Changing a nanobody against a bacterial esterase

The target, a bacterial esterase: MNLKNTLLEALGIEITENTAERCVAVMPVDRRTVQPFGYLHGGASAALAETAASVGAQHFIDQSSQACVGLEINANHLKSVKEGGTVTAVAEPVHTGRATIVYDIKIYDEKERLICVSRCTLAVITK

The starting nanobody, numbered sequentially along its chain: QVQLQESGGGLVQAGDSLRLSCAASGRTFSIKTMGWFRQAPGKEREFVAGIGTIIGSTHYADFVKGRFTISRDNVKNTVYLQMNSLKPEDTAVYYCAASSGNLEDLDNLEIWYWGQGTQVTVSS

Here is the predicted structure of the unmutated complex.
Amino acid sequence: MNLKNTLLEALGIEITENTAERCVAVMPVDRRTVQPFGYLHGGASAALAETAASVGAQHFIDQSSQACVGLEINANHLKSVKEGGTVTAVAEPVHTGRATIVYDIKIYDEKERLICVSRCTLAVITK
Amino acid sequence: QVQLQESGGGLVQAGDSLRLSCAASGRTFSIKTMGWFRQAPGKEREFVAGIGTIIGSTHYADFVKGRFTISRDNVKNTVYLQMNSLKPEDTAVYYCAASSGNLEDLDNLEIWYWGQGTQVTVSS
């Protein structure tokens, strides 16, 4: 996957596991991803969650004729994270339908504290 | 409900390496953290290293200084402590520990399940 000139590059997002059962992505908590008071921006967390879901969803489509596009994402931010270190999203499919794929995403800090819960729906479209 | 079995201890010389293993059995689904503590004669038990079971995050005591590495085999519910560049000061009984708490609860001994310990002796 070429990440040059993408939001993933801009935010420092890396995929570290990618199976049909789960997709894991990491993101730094630094000047690229913090909000004005020096804490992880909730929008950066949402971007991380959607990325992990979108990458994982590729396992459930015929990529020659189909694509996944984001339909809806929600996120509840449970703990603030001060600048420094990384956060990790673990995305797991909860529904793999013909027209929609739904992912549950949990984001953890470096001590495995749950900092965000998210759900992302992807629409399966014909190319 | 959780049983922990350590192995791999022994007598080694300063500068040598040793690998400890800890296998967890029983009701392991509630374990969020596994790790190692040690206790030298006449001293209090102290934290050495811990690893989370969700994403494999690791934490080390300051005295480790990169010499020890903790790792986990999810399939076998087994945690390893690779100890390199051993010093006489590392001589202790090493205890495997498991907890339903997160890594941030490392100092709360009331919630840890403990193994019986394995002796590590480092001669000069």

The structures here are models, so read every effect on binding as a prediction.

Problem: What does I55M+G56N+N102D do to the parent, the best binder so far? In CDR2, I55 rests against target T88, Y108 and E112, and the backbones of I55 and G56 hydrogen-bond to E112. In CDR3, N102 grazes target K111, E112 and R113.

Solution: The mutant is predicted to be harmful and is dropped. It has no reliably modeled binding position, so contacts cannot explain the loss.

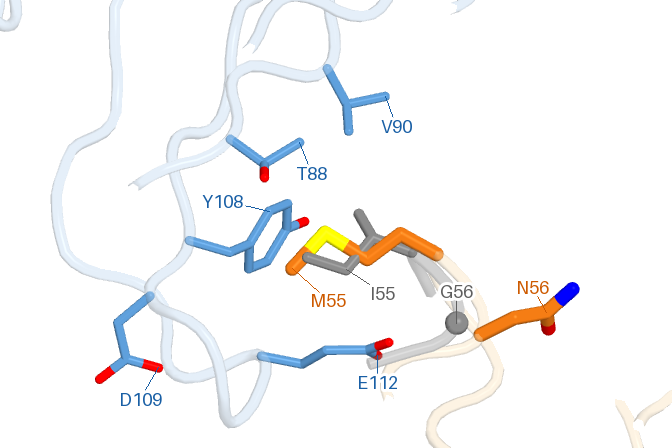
I55M and G56N near target T88, Y108 and E112, with old side chains gray, new ones orange and target residues blue. In every panel, a dashed line is a polar contact in that particular model; the text goes by what most predictions agree on, which may be fewer bonds.

Problem: How does I54L+S57K+N102Q compare? In CDR2, I54 touches target Y108, S57 touches E112 and hydrogen-bonds to the E110 backbone, and both backbones bond to E112. N102 makes only glancing contact.

Solution: The predicted effect is strongly negative, and the parent stays. The mutant's placement is uncertain, and no single change can be blamed.

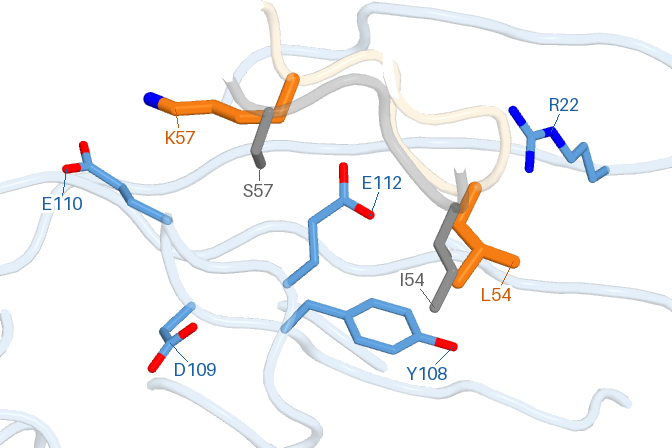
I54L and S57K near target Y108, E110 and E112.

Problem: What about I55L alone, where isoleucine meets target T88, Y108 and E112?

Solution: It is predicted to be harmless but no better, so it is not kept. Leucine preserves those contacts, probably because it is equally large and nonpolar. Binder E104 gains contact with target K111, while S57 loses its bond to target E110.

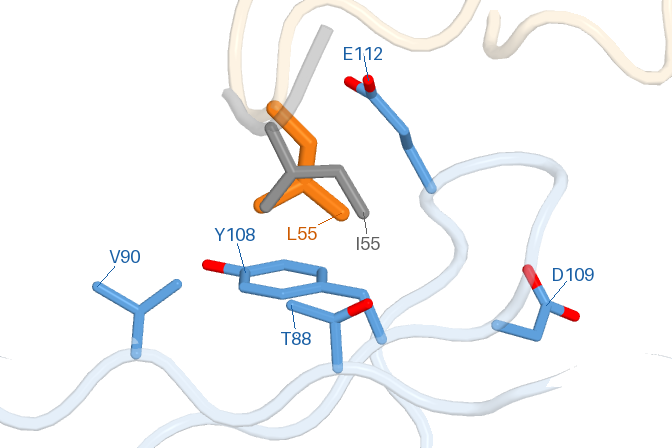
I55L near target T88, Y108 and E112.

Problem: What follows from I54M+S57P+L103I? I54 lies against target Y108, S57 bonds to E110 and E112, and CDR3's L103 brushes E110 and K111.

Solution: This mutant is predicted to be very damaging, with no dependable placement. Proline lacks both a backbone NH and serine's hydroxyl, which could cost hydrogen bonds, though its effect is not isolated.

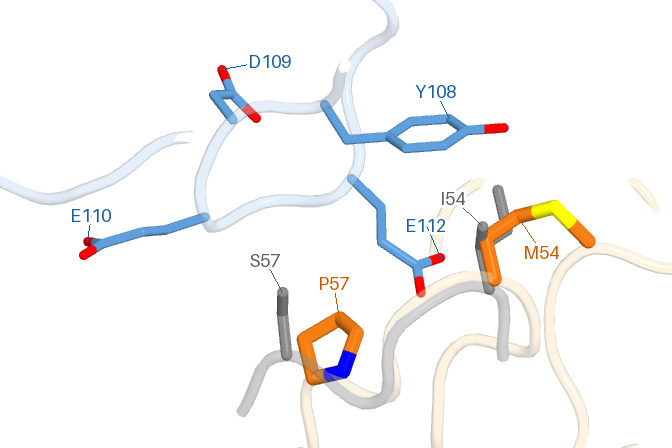
I54M and S57P near target Y108, E110 and E112.

Problem: How does G52V+S57T+H59G fare? All three lie in CDR2: G52 skims target E112, S57 bonds to E110 and E112, and H59 skims K111.

Solution: A large negative effect is predicted, and the binding position becomes unclear. Branched side chains at 52 and 57 might crowd the loop around target E112, but removing histidine could also matter.

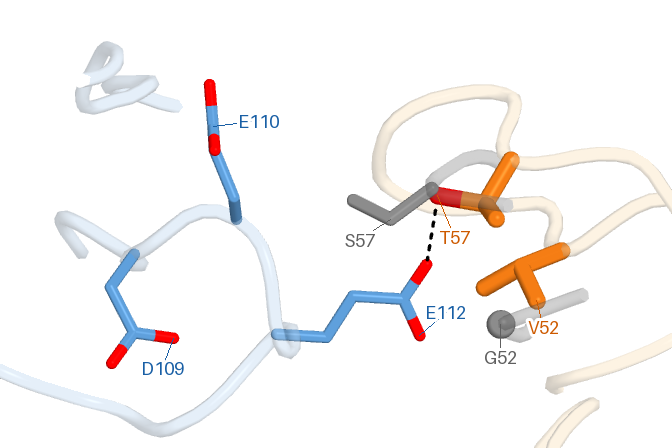
S57T and G52V near target D109, E110 and E112.

Problem: What does S57N do by itself to a residue that bonds to target E110 and E112?

Solution: The change is predicted to be tolerated, without a gain, and the parent stays. Asparagine keeps serine's contacts, plausibly because it too is compact, uncharged and polar. Binder N102 now leans on target R113.

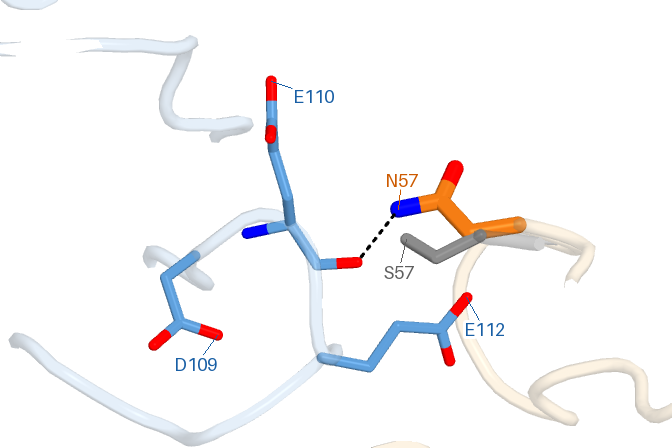
S57N near target D109, E110 and E112.

Problem: What happens with G52K+I55Y+E104D? G52 grazes target E112, I55 meets T88, Y108 and E112, and CDR3's E104 forms a salt bridge with R113.

Solution: The mutant is predicted to be very harmful and cannot be placed with confidence. Extra bulk in CDR2 or the shorter reach of aspartate could be responsible.

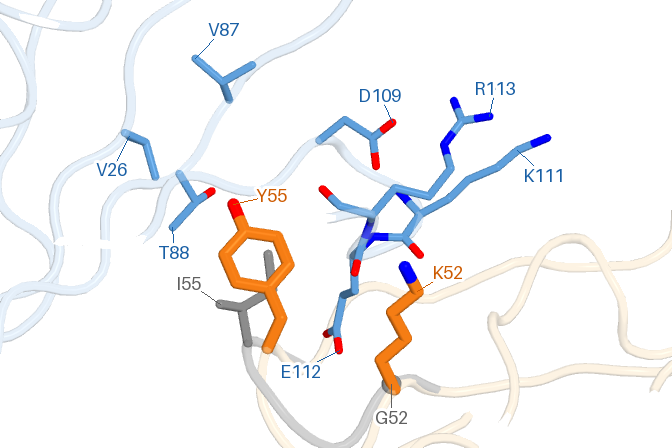
I55Y and G52K, laid onto the parent's pose, near target T88, K111 and E112.

Problem: What if S57, with its bonds to target E110 and E112, takes the single change S57D?

Solution: The predicted effect is sharply negative, and no trustworthy complex emerges. Aspartate resembles the tolerated asparagine in size, so the likely cause is its negative charge beside the target's acidic D109, E110 and E112.

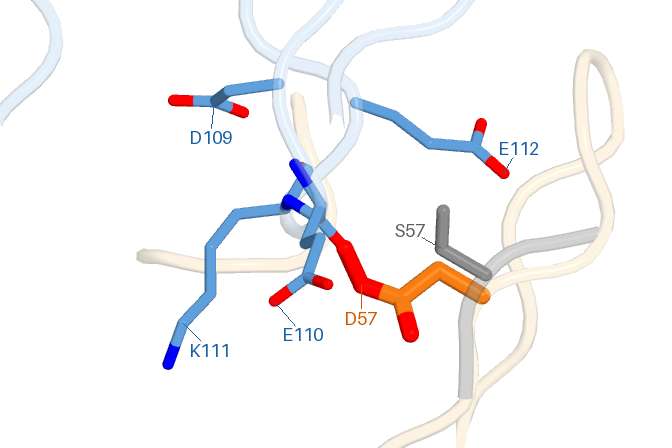
S57D near target D109, E110 and E112.

Problem: What does I54M+I55K do? Both isoleucines touch target Y108, and I55 also reaches T88 and E112.

Solution: Severe damage is predicted, with placement again in doubt. Long, flexible side chains, one of them charged, may fit this patch less well than branched nonpolar ones.

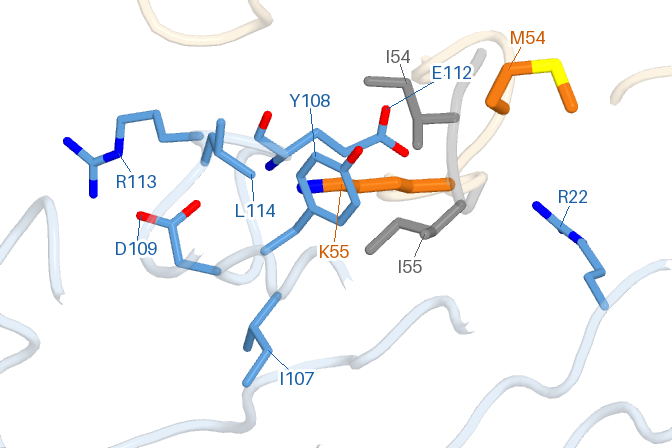
I55K and I54M, laid onto the parent's pose, near target Y108, D109 and E112.

Problem: How does G101R+N102T+I111L, all in CDR3, compare? Binder G101 and I111 have no consistent target contact, and N102 only brushes target K111, E112 and R113.

Solution: This mutant is predicted to be helpful and becomes the parent. T102 settles against target E112 and R113, while binder R101 and L111 still lack stable contact. Threonine's compact branch may fit more snugly, but the credit belongs to the three changes together.

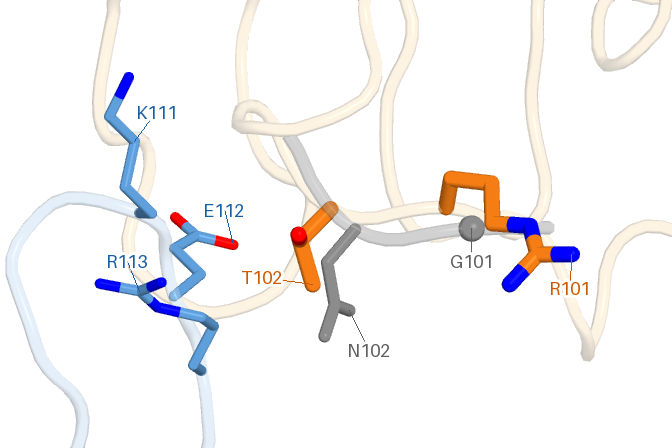
N102T and G101R near target K111, E112 and R113.

Problem: What does S57N do in this parent, where S57 touches target E112 and bonds to it through the backbone, but has no bond to E110?

Solution: Here it is predicted to be advantageous, and it is carried forward. N57 keeps the E112 contacts and adds a hydrogen bond to the target's E110 backbone. That probably explains the difference from before, when serine already made this bond.

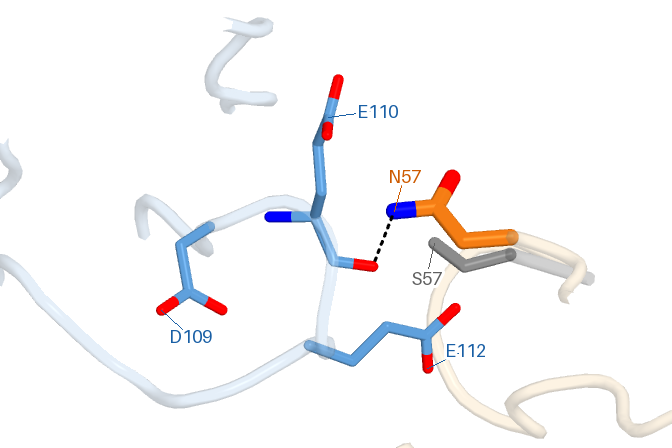
S57N near target D109, E110 and E112.

Problem: What comes of G52K+I54L? G52 lightly touches target E112, while I54 lies against Y108 and bonds to E112 through its backbone.

Solution: The pair is predicted to be highly damaging, leaving no convincing placement. Lysine might seem a match for the target's glutamate, but there may be no room for it. Leucine's share is unknown.

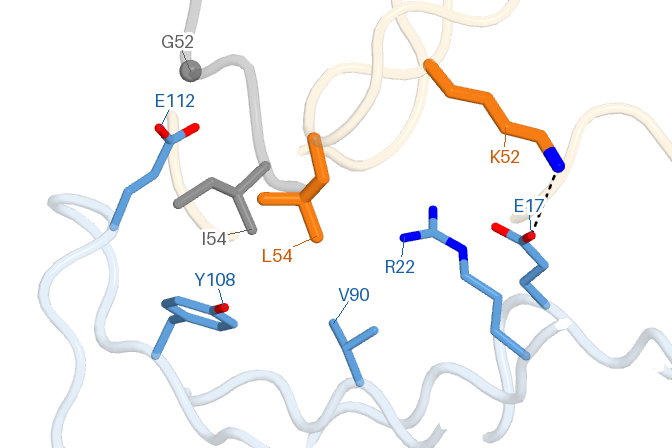
I54L and G52K near target R22, Y108 and E112.

Problem: How does G52L+G56R+L103F fare? G52 grazes target E112, G56 bonds to it through the backbone, and L103 touches K111 and shares a backbone-to-backbone hydrogen bond with it.

Solution: The predicted effect is heavily negative. L52 and I54 press against target E112, and I54's backbone bonds to R22. R56 gives up E112 for a salt bridge with target E17, but sits near the like-charged R22. F103 loses stable contact, and N57 loses both E110 and E112. The added bulk seems to shift the loops, costing more than the new contacts repay.

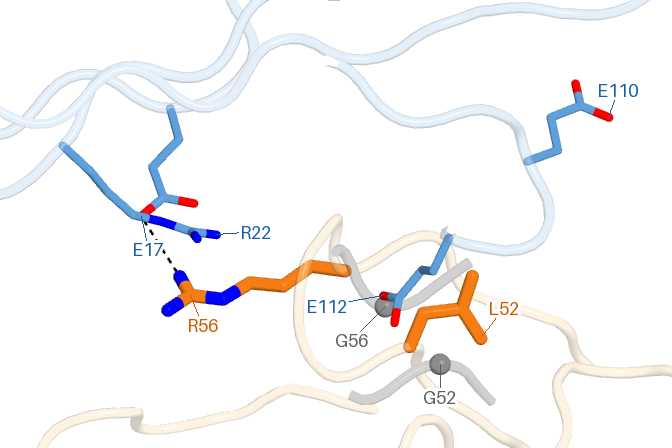
G56R and G52L near target E17, R22 and E112.

Problem: What about F29D+I55L? F29, in CDR1, has no lasting target contact, and I55 meets target T88, Y108 and E112.

Solution: The mutant is predicted to be helpful and replaces the parent. L55 retains isoleucine's contacts, binder I54 and L103 both gain contact with target E112, and D29 makes no stable contact. The fit around E112 may be closer, but since I55L alone was neutral in an earlier parent, neither change can claim the gain.

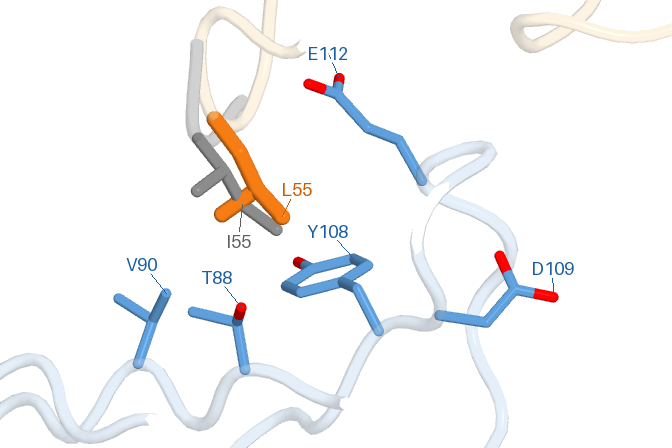
I55L near target T88, Y108 and E112.

Problem: What does L55I+T102N+E104D do? L55 touches target T88, Y108 and E112. T102 rests against E112 and R113 and hydrogen-bonds to the K111 backbone, and E104 forms a salt bridge with R113.

Solution: It is predicted to be very harmful and is dropped. I55 keeps its contacts, and D104 keeps the salt bridge but rests against target K111 instead of R113. N102 retains only R113, while I54 loses side-chain contact with target E112 and gains a backbone bond to R22. A looser grip on K111's backbone and E112 may explain the loss.

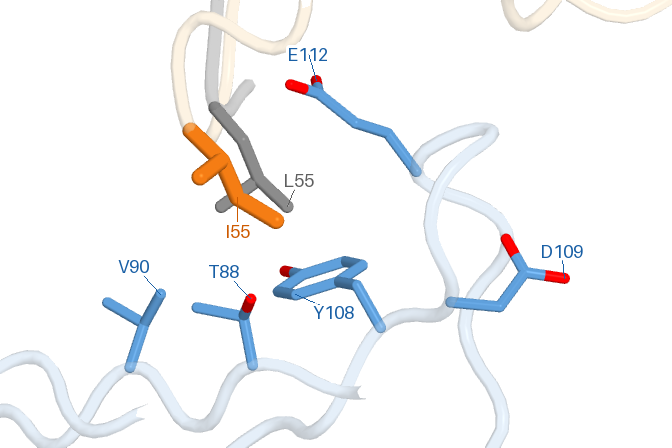
L55I near target T88, Y108 and E112.

The best design carries F29D+I55L+S57N+G101R+N102T+I111L. It has a confidently modeled interface and is predicted to bind far better than the starting nanobody.

Its sequence: QVQLQESGGGLVQAGDSLRLSCAASGRTDSIKTMGWFRQAPGKEREFVAGIGTILGNTHYADFVKGRFTISRDNVKNTVYLQMNSLKPEDTAVYYCAASSRTLEDLDNLELWYWGQGTQVTVSS

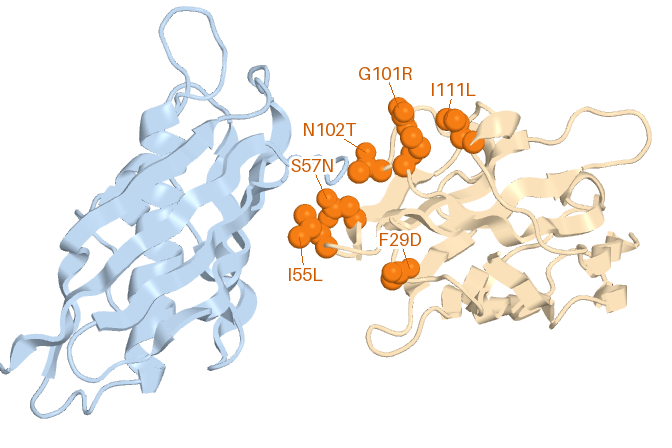
The final complex, with the target pale blue, the binder pale orange and side chains that differ from the start as orange spheres.

The predictions favor a binder that surrounds the target's E110–R113 loop. In CDR2, the backbone of residues 53 through 57 hydrogen-bonds to target E112. I54 and a branched nonpolar residue at 55, leucine or isoleucine, cover target Y108, with 55 also reaching T88. Position 57 suits a small, uncharged polar side chain that bonds to the target's E110 backbone, with asparagine preferred in the improved parent. In CDR3, T102 and L103 bond to the target's K111 backbone and flank E112, while E104 pairs with R113.

The clearest thing to avoid is negative charge at binder position 57. The predictions also disfavor replacing G52, I54, G56 or L103, shortening E104, or putting methionine, tyrosine or lysine at 55, although each of these appears only alongside other changes.